# Minibinder design against a Flavobacteriaceae DinB-like domain-containing protein

The target was a DinB-like domain-containing protein from Flavobacteriaceae.

Target sequence: MSLSSKQLASRLSQVILNGTWIANTNYKDQLTNLDYKIAIYKYNNLNSIAELTFHISYYIEGILAYFNTGKLTIKDKHSFNLPKINNQDEWENLLTNFWKQTERLLSKIEELSESDFTKPFFNIAYGDYLRNINGLIEHAYYHLGQIVLIKKLISK

Starting binder sequence: GEDEDEEEESRRLLDRAAKYLEKAVDGDEKALLALAELMEENEGEPFWENFYEIVFQLLAALQFLKEEEEEG

This is the structural model for those sequences.
Amino acid sequence: MSLSSKQLASRLSQVILNGTWIANTNYKDQLTNLDYKIAIYKYNNLNSIAELTFHISYYIEGILAYFNTGKLTIKDKHSFNLPKINNQDEWENLLTNFWKQTERLLSKIEELSESDFTKPFFNIAYGDYLRNINGLIEHAYYHLGQIVLIKKLISK
Amino acid sequence: GEDEDEEEESRRLLDRAAKYLEKAVDGDEKALLALAELMEENEGEPFWENFYEIVFQLLAALQFLKEEEEEG
Repeated sequence: MSLSSKQLASRLSQVILNGTWIANTNYKDQLTNLDYKIAIYKYNNLNSIAELTFHISYYIEGILAYFNTGKLTIKDKHSFNLPKINNQDEWENLLTNFWKQTERLLSKIEELSESDFTKPFFNIAYGDYLRNINGLIEHAYYHLGQIVLIKKLISK
Repeated sequence: GEDEDEEEESRRLLDRAAKYLEKAVDGDEKALLALAELMEENEGEPFWENFYEIVFQLLAALQFLKEEEEEG
């Protein structure tokens, strides 16, 4: 395990599971104990918190599957296809899966060598592994900002 | 060029986002909504990269507002 792979895994863990320095919050902090009715509510037709959560979870699962199989099955048009959430248990099951799949991806990232980081991720159009892992982290922070804004709008 | 057009558009969006953030920190609910709408309308790699640093300022500012509500 290289220092770079440990640092990247730590950054992803911080945004999703355990917040630290800059944001002092993370997805788990924002979503734990959230009422499912709030999570699925579309304030002013904005994407719901649940849709944004599913969106990031979808990419985490797809990248993890790529690491495991060598096949990239992610389709952007499906990234907001949130399954219907009918109750609190279904919402919390989505979250539990999100945490578990994130932890699995962290383990895979930690296994990367420095030479892996410059390899093409899937194909040349997607860039290398380092760019895609950094992009996932940046993407996750962006949508975390949206979630926090939406929570603020709903609470007022 | 096309790259220069994207950079200029990104700067204009960042300027708008910064103005909305300033008003949102002061409690302007219309600015909160405008910022949320701007972020949803412009999610994508060029804006993510340019907005990334401001996201941390946004999160810090919103955590401050959350703490005030809990204290009040």

All structures and binding effects here are model predictions, and experiments might show otherwise.

## Contacts along binder helices 2 and 3

The first design, Y52H in helix 3, left predicted binding about the same and was not kept. The tyrosine had rested against target E138, which the smaller histidine only grazed, suggesting that the tyrosine's contact contributed little.

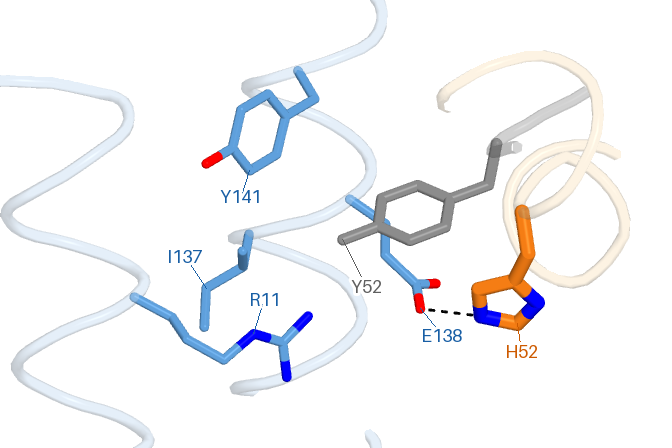
Y52H near target E138 and Y141, with the old side chain in gray, the new one in orange and target residues in blue. These views use one predicted model apiece and draw its polar contacts as dashes; the text counts only contacts that most of the models share.

L33M+F56M, with one substitution in each of helices 2 and 3, also made no real difference to predicted binding. M33 retained the leucine's contacts with target Y43, N44 and L153 and reached L46 too, while M56 lay against target I22 and Y141 as the phenylalanine had. Flexible, nonpolar methionine seemed an adequate stand-in at both sites, but the starting binder remained the best design so far.

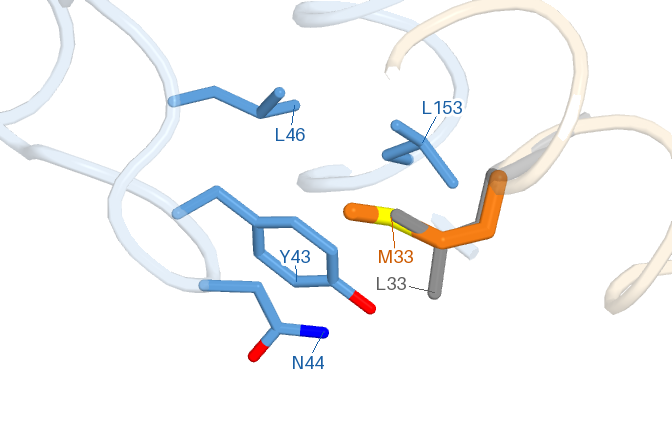
L33M beside target Y43, N44, L46 and L153.

With Q63M in helix 3, predicted binding was again level, and the glutamine stayed. It had touched target T25 and hydrogen-bonded to target Q30, whereas methionine only brushed target A23 and N24. That hydrogen bond was apparently dispensable.

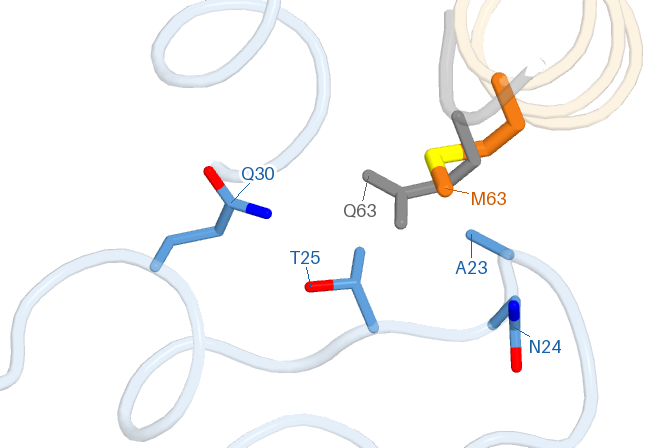
Q63M with target A23, N24, T25 and Q30.

L58Q+L62V, both in helix 3, made predicted binding far weaker and was dropped. Binder L58 had covered target G145 and L149, and L62 had covered V148 and L149. The variant could not be placed reliably on the target. A polar amide and a shorter side chain probably suited this nonpolar patch poorly, though their effects could not be separated.

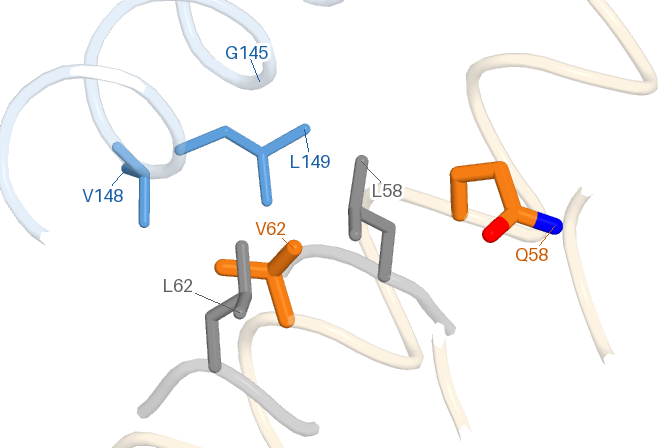
L58Q+L62V over target G145, V148 and L149.

## Around target E138, Y142 and H143

Predicted binding was weaker for E43A+F51I, in helices 2 and 3 respectively, and the pair was set aside. Binder E43 had lain against target Y142 and H143, and F51 against Y142. Both substitutions trimmed side chains around the same tyrosine, but the variant's pose was too uncertain to show which mattered.

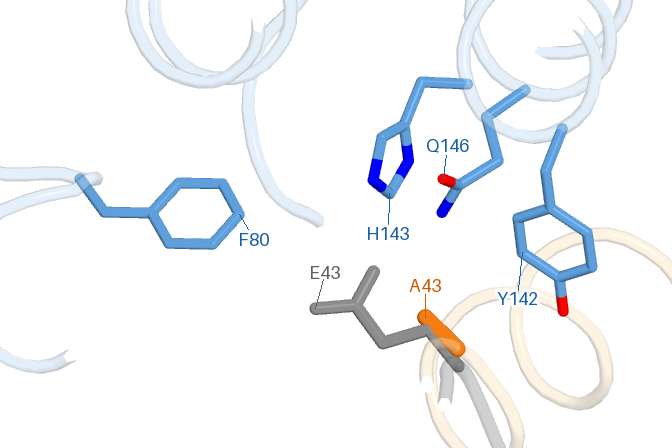
E43A near target Y142, H143 and Q146.

F51D alone also weakened predicted binding and was discarded. Aspartate made no consistent contact with the target, so the phenylalanine's packing against target Y142 was gone. Further along helix 3, binder F56 lost target Y141, and binder L59 traded L144 and V148 for Y141. A short, charged side chain seemed unable to replace the nonpolar bulk that helped seat this helix.

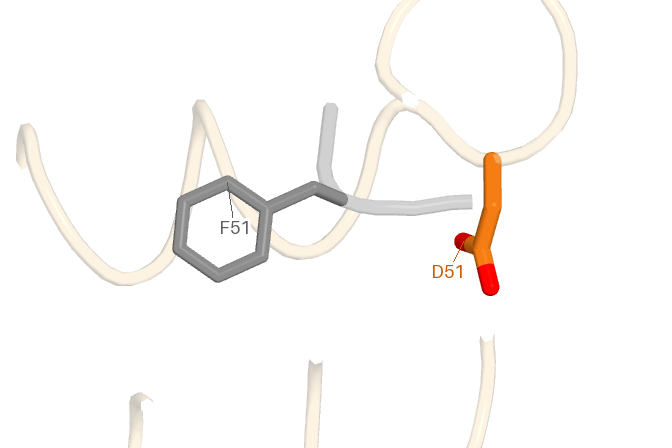
F51D, with the old binder laid onto the new pose.

E49H in helix 3 gave stronger predicted binding and became the best design so far. The glutamate had only skimmed target E138, while histidine lay against it and formed a hydrogen bond. Binder L59 also picked up target Y141. The likely benefit was that a hydrogen-bond donor replaced a negative charge beside an acidic target residue.

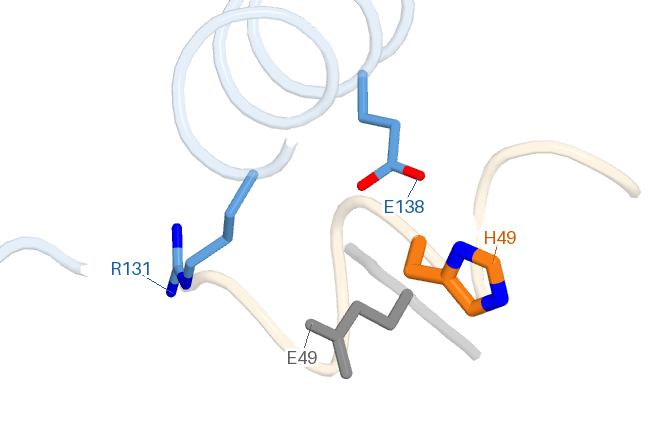
E49H with target R131 and E138.

Built on that design, E43V in helix 2 was predicted to bind far more weakly and was not kept. The glutamate had been touching and hydrogen-bonding to target H143, and no dependable pose emerged without it. Valine, like the alanine tried earlier, lacks both the reach and the polar tip for that bond, and its branching also suits helices poorly.

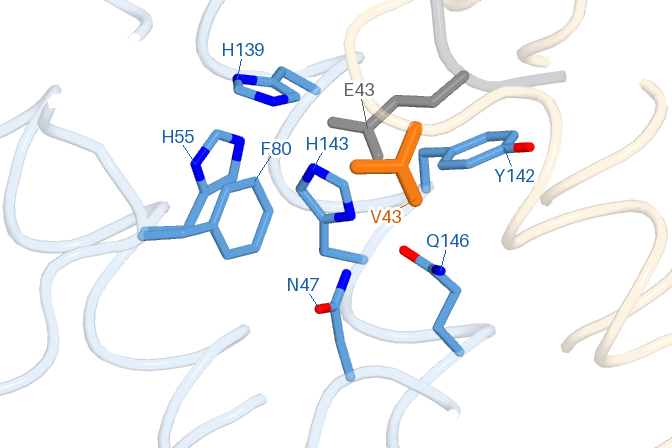
E43V among target N47, H139, Y142, H143 and Q146.

## The polar rim of the interface

For E40F in helix 2, predicted binding was far weaker as well, so the glutamate stayed. It had rested on target loop residues L46 and N47 and hydrogen-bonded to the N47 backbone. The variant's placement was uncertain, but a phenyl ring cannot make that bond and may have crowded the loop.

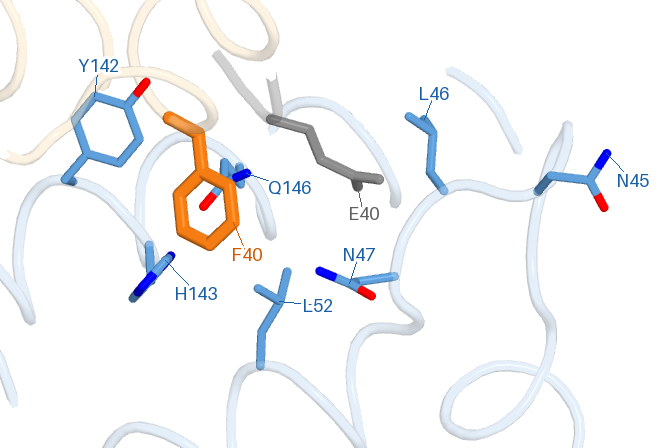
E40F near target L46, N47 and Q146, with the variant laid onto the earlier design's pose.

E45L+Q63E, in a binder loop and helix 3, left predicted binding essentially unchanged and was not adopted. Binder E45 had formed a salt bridge with target R131, whereas leucine found no lasting partner. Position 63, by then only grazing target A23 and N24, kept a faint contact with N24. The salt bridge did not appear essential, as is common for exposed ion pairs that compete with water.

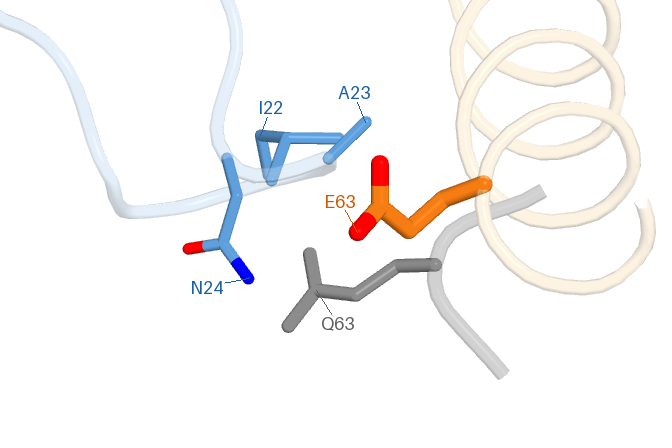
Q63E beside target I22, A23 and N24.

Predicted binding held steady with E29K+E40N in helix 2, and the E49H design remained the best so far. Binder E29 had lain against target K156, while lysine made only glancing contact with L153 and K156. Binder N40 preserved the hydrogen bond to the target N47 backbone and added one to its side chain, and binder E43 also bonded to N47. Together with E40F, this suggested that position 40 needed a hydrogen-bonding group more than a negative charge.

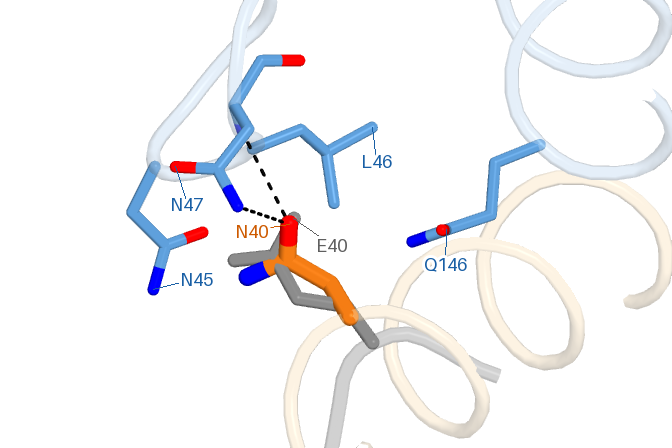
E40N with target N45, L46, N47 and Q146.

Y52L in helix 3 strengthened predicted binding and was carried forward alongside E49H. In the preceding model the tyrosine had leaned on target Y141; leucine settled against target E138 instead. Binder F47 gained contact with target Y142, while binder W48 lost E138 and binder L59 lost Y141. These exchanges did not clearly explain the gain. Leucine may have fitted better than an aromatic ring, although the earlier histidine was tried without E49H.

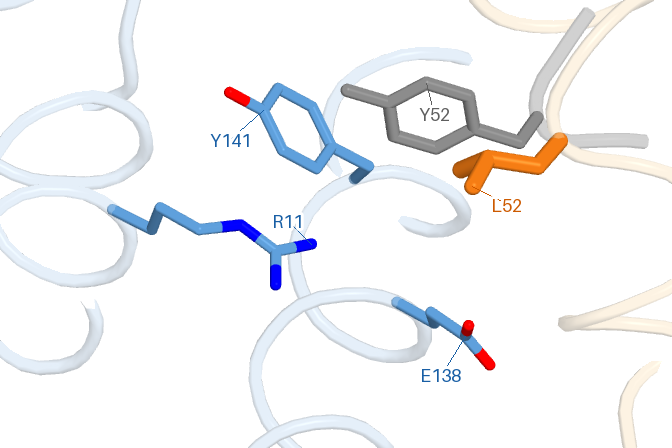
Y52L near target R11, E138 and Y141.

## The binder's leucine-rich face

L59V+L62E in helix 3 led to far weaker predicted binding and was rejected. Binder L59 had spanned target A23, L144 and V148, but valine reached only V148. Position 62 left target V148 and L149 to form a salt bridge with target K152, and binder L32 also lost L149. The new ion pair apparently could not make up for so much lost nonpolar packing, though neither substitution was tested alone.

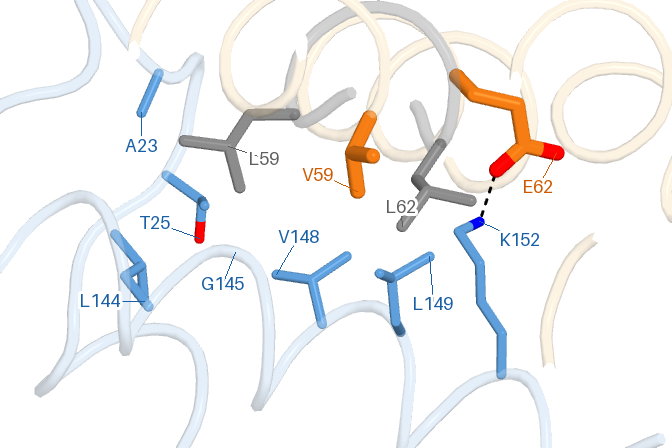
L59V+L62E with target A23, L144, V148, L149 and K152.

With L38A in helix 2, predicted binding became far weaker, and the leucine was retained. It had made only marginal contact with target Y142, so direct contacts did not explain the result, and the variant had no trustworthy pose. The leucine may have supported the binder's own fold.

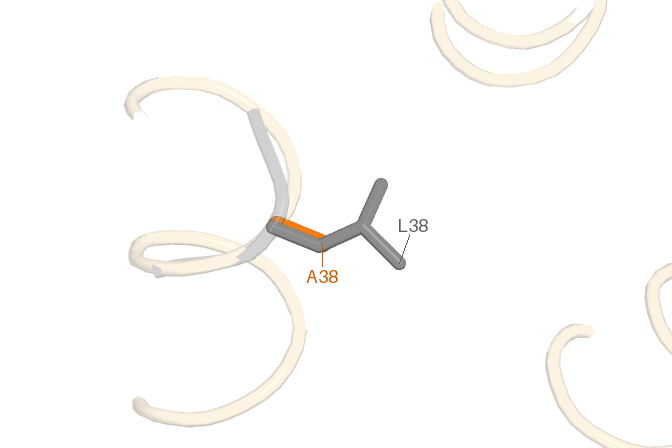
L38A on the binder, with no target residue close enough to be drawn.

L35F+L65E, in helices 2 and 3, was predicted to bind more weakly and went no further. Binder F35 touched target L149 as the leucine had, and E65 turned a slight contact with target K152 into a salt bridge. Elsewhere, binder F47, V55 and L58 lost target Y142, Y141 and G145 respectively, while binder L59 gained G145 and L62 gained K152. Either the larger ring or the new charge could have shifted the helices.

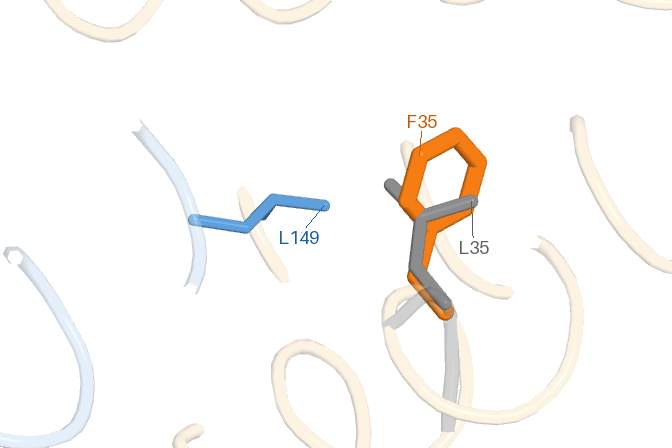
L35F against target L149.

Weaker predicted binding also followed L32E in helix 2, which was not kept. Glutamate maintained the leucine's contacts with target L149, K152 and L153 and added salt bridges to K152 and K156. However, binder E69 lost its own bridge to K152, and binder L33 lost target L153. The glutamate probably competed for an already paired lysine while placing a charge against two target leucines.

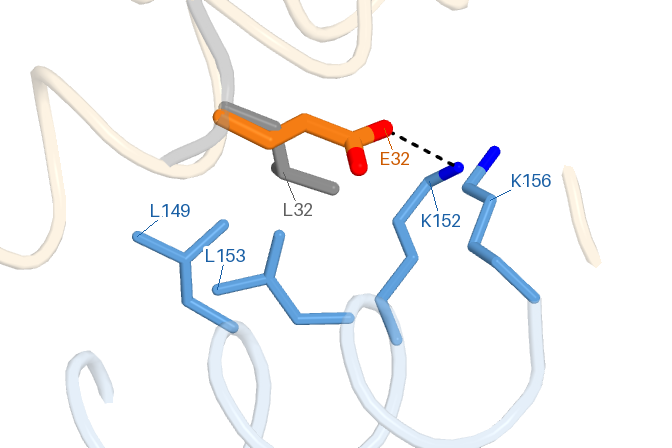
L32E among target L149, K152, L153 and K156.

## From the target's Y43–N47 loop to Y142

E40I+E69S, in helices 2 and 3, made predicted binding far weaker and was dropped. Binder E40 had hydrogen-bonded to the target N47 backbone, and E69 had paired with target K152; the new side chains could do neither, and the model found no reliable arrangement. The result matched the earlier effect of a nonpolar residue at position 40, but the share due to E69S was unknown.

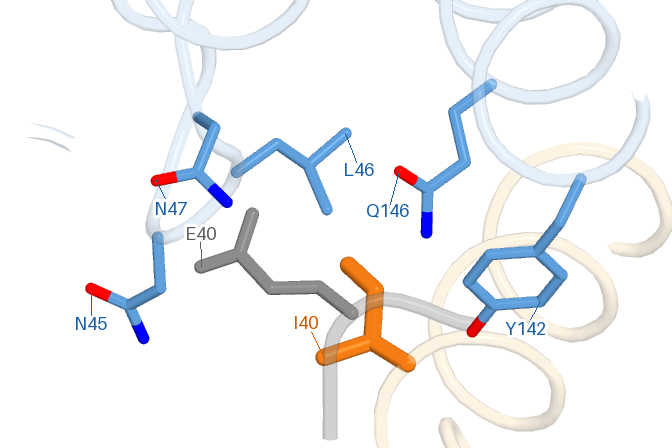
E40I near target L46, N47, Y142 and Q146.

Predicted binding was weaker with L33T in helix 2, so the leucine stayed. It had contacted target Y43, N44 and L153, whereas threonine reached only Y43, to which it hydrogen-bonded. Binder E37 gained a hydrogen bond to target N44. Since methionine had been tolerated here, a nonpolar side chain long enough to reach L153 seemed worth more than these polar bonds.

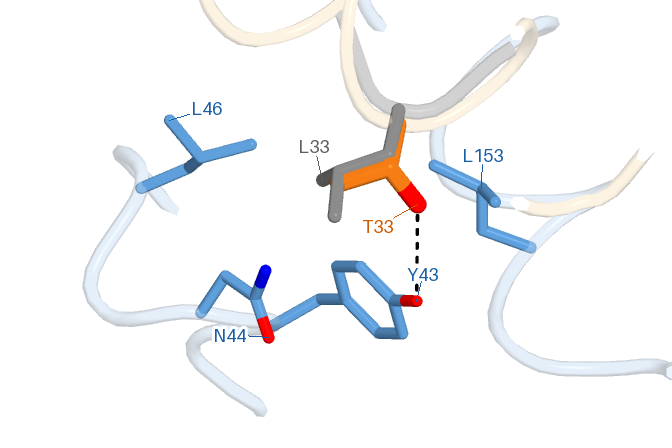
L33T beside target Y43, N44, L46 and L153.

M39L+F51L, in helices 2 and 3, produced stronger predicted binding and was kept. Binder L39 preserved the methionine's contacts with target Y142 and Q146, including a backbone hydrogen bond to Y142, and L51 still lay against Y142. Around them, binder W48 regained target E138, L52 reached Y142 and E29 hydrogen-bonded to target Y43. Binder L32, F47 and H49 lost packing against target L149, Y142 and E138 respectively. The leucines may have fitted more snugly around Y142, but neither could be credited alone.

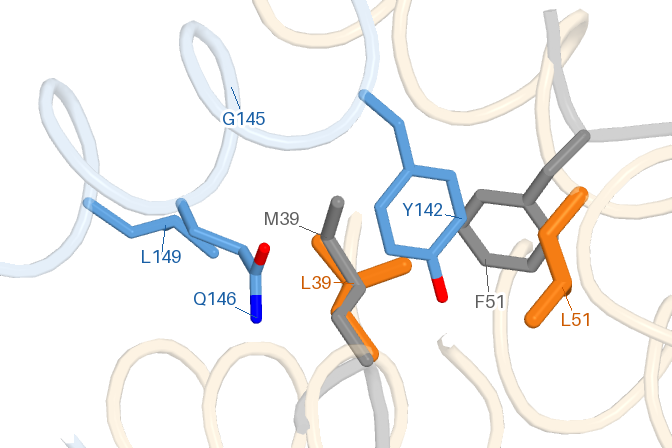
M39L+F51L with target Y142, G145, Q146 and L149.

## The interface as a whole

The best design overall carried M39L+E49H+F51L+Y52L. Its predicted binding was far stronger than the starting binder's, and its interface was modelled with confidence.

Final binder sequence: GEDEDEEEESRRLLDRAAKYLEKAVDGDEKALLALAELLEENEGEPFWHNLLEIVFQLLAALQFLKEEEEEG

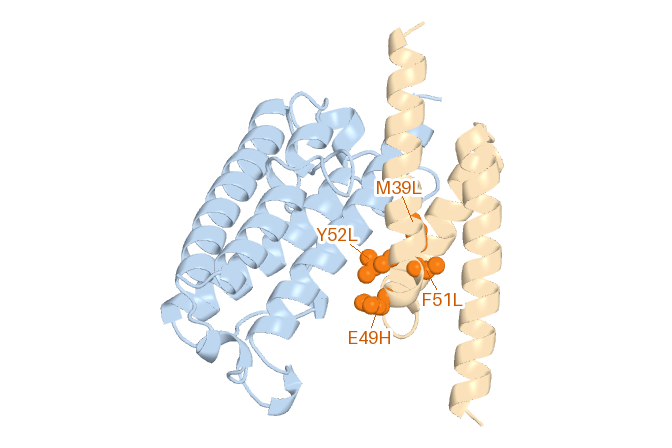
The final complex, with the target in pale blue, the binder in pale orange and side chains that differ from the start as orange spheres.

The predictions favored a nonpolar face laid along the target helix running from E138 to L153. Binder L39, W48, L51, L52 and V55 surrounded target Y142, while binder L35, L58, L59 and L62 covered the patch formed by target L144, G145, V148 and L149. Leucine suited most of these sites, although several were only changed in pairs. The models also preferred leucine to glutamate at binder position 32, leucine or methionine at 33, and leucine to alanine at 38 despite its slight contact.

At the rim, the predictions favored glutamate or asparagine at binder position 40 for the target N47 backbone, glutamate at 43 near target H143 and Q146, and histidine over glutamate at 49 beside target E138. Positions 29, 45 and 63 appeared tolerant. The changes to avoid, by these predictions, were nonpolar side chains at 40 or 43, sharply shortened or charged ones on the nonpolar face, and trading a leucine for a salt bridge to target K152.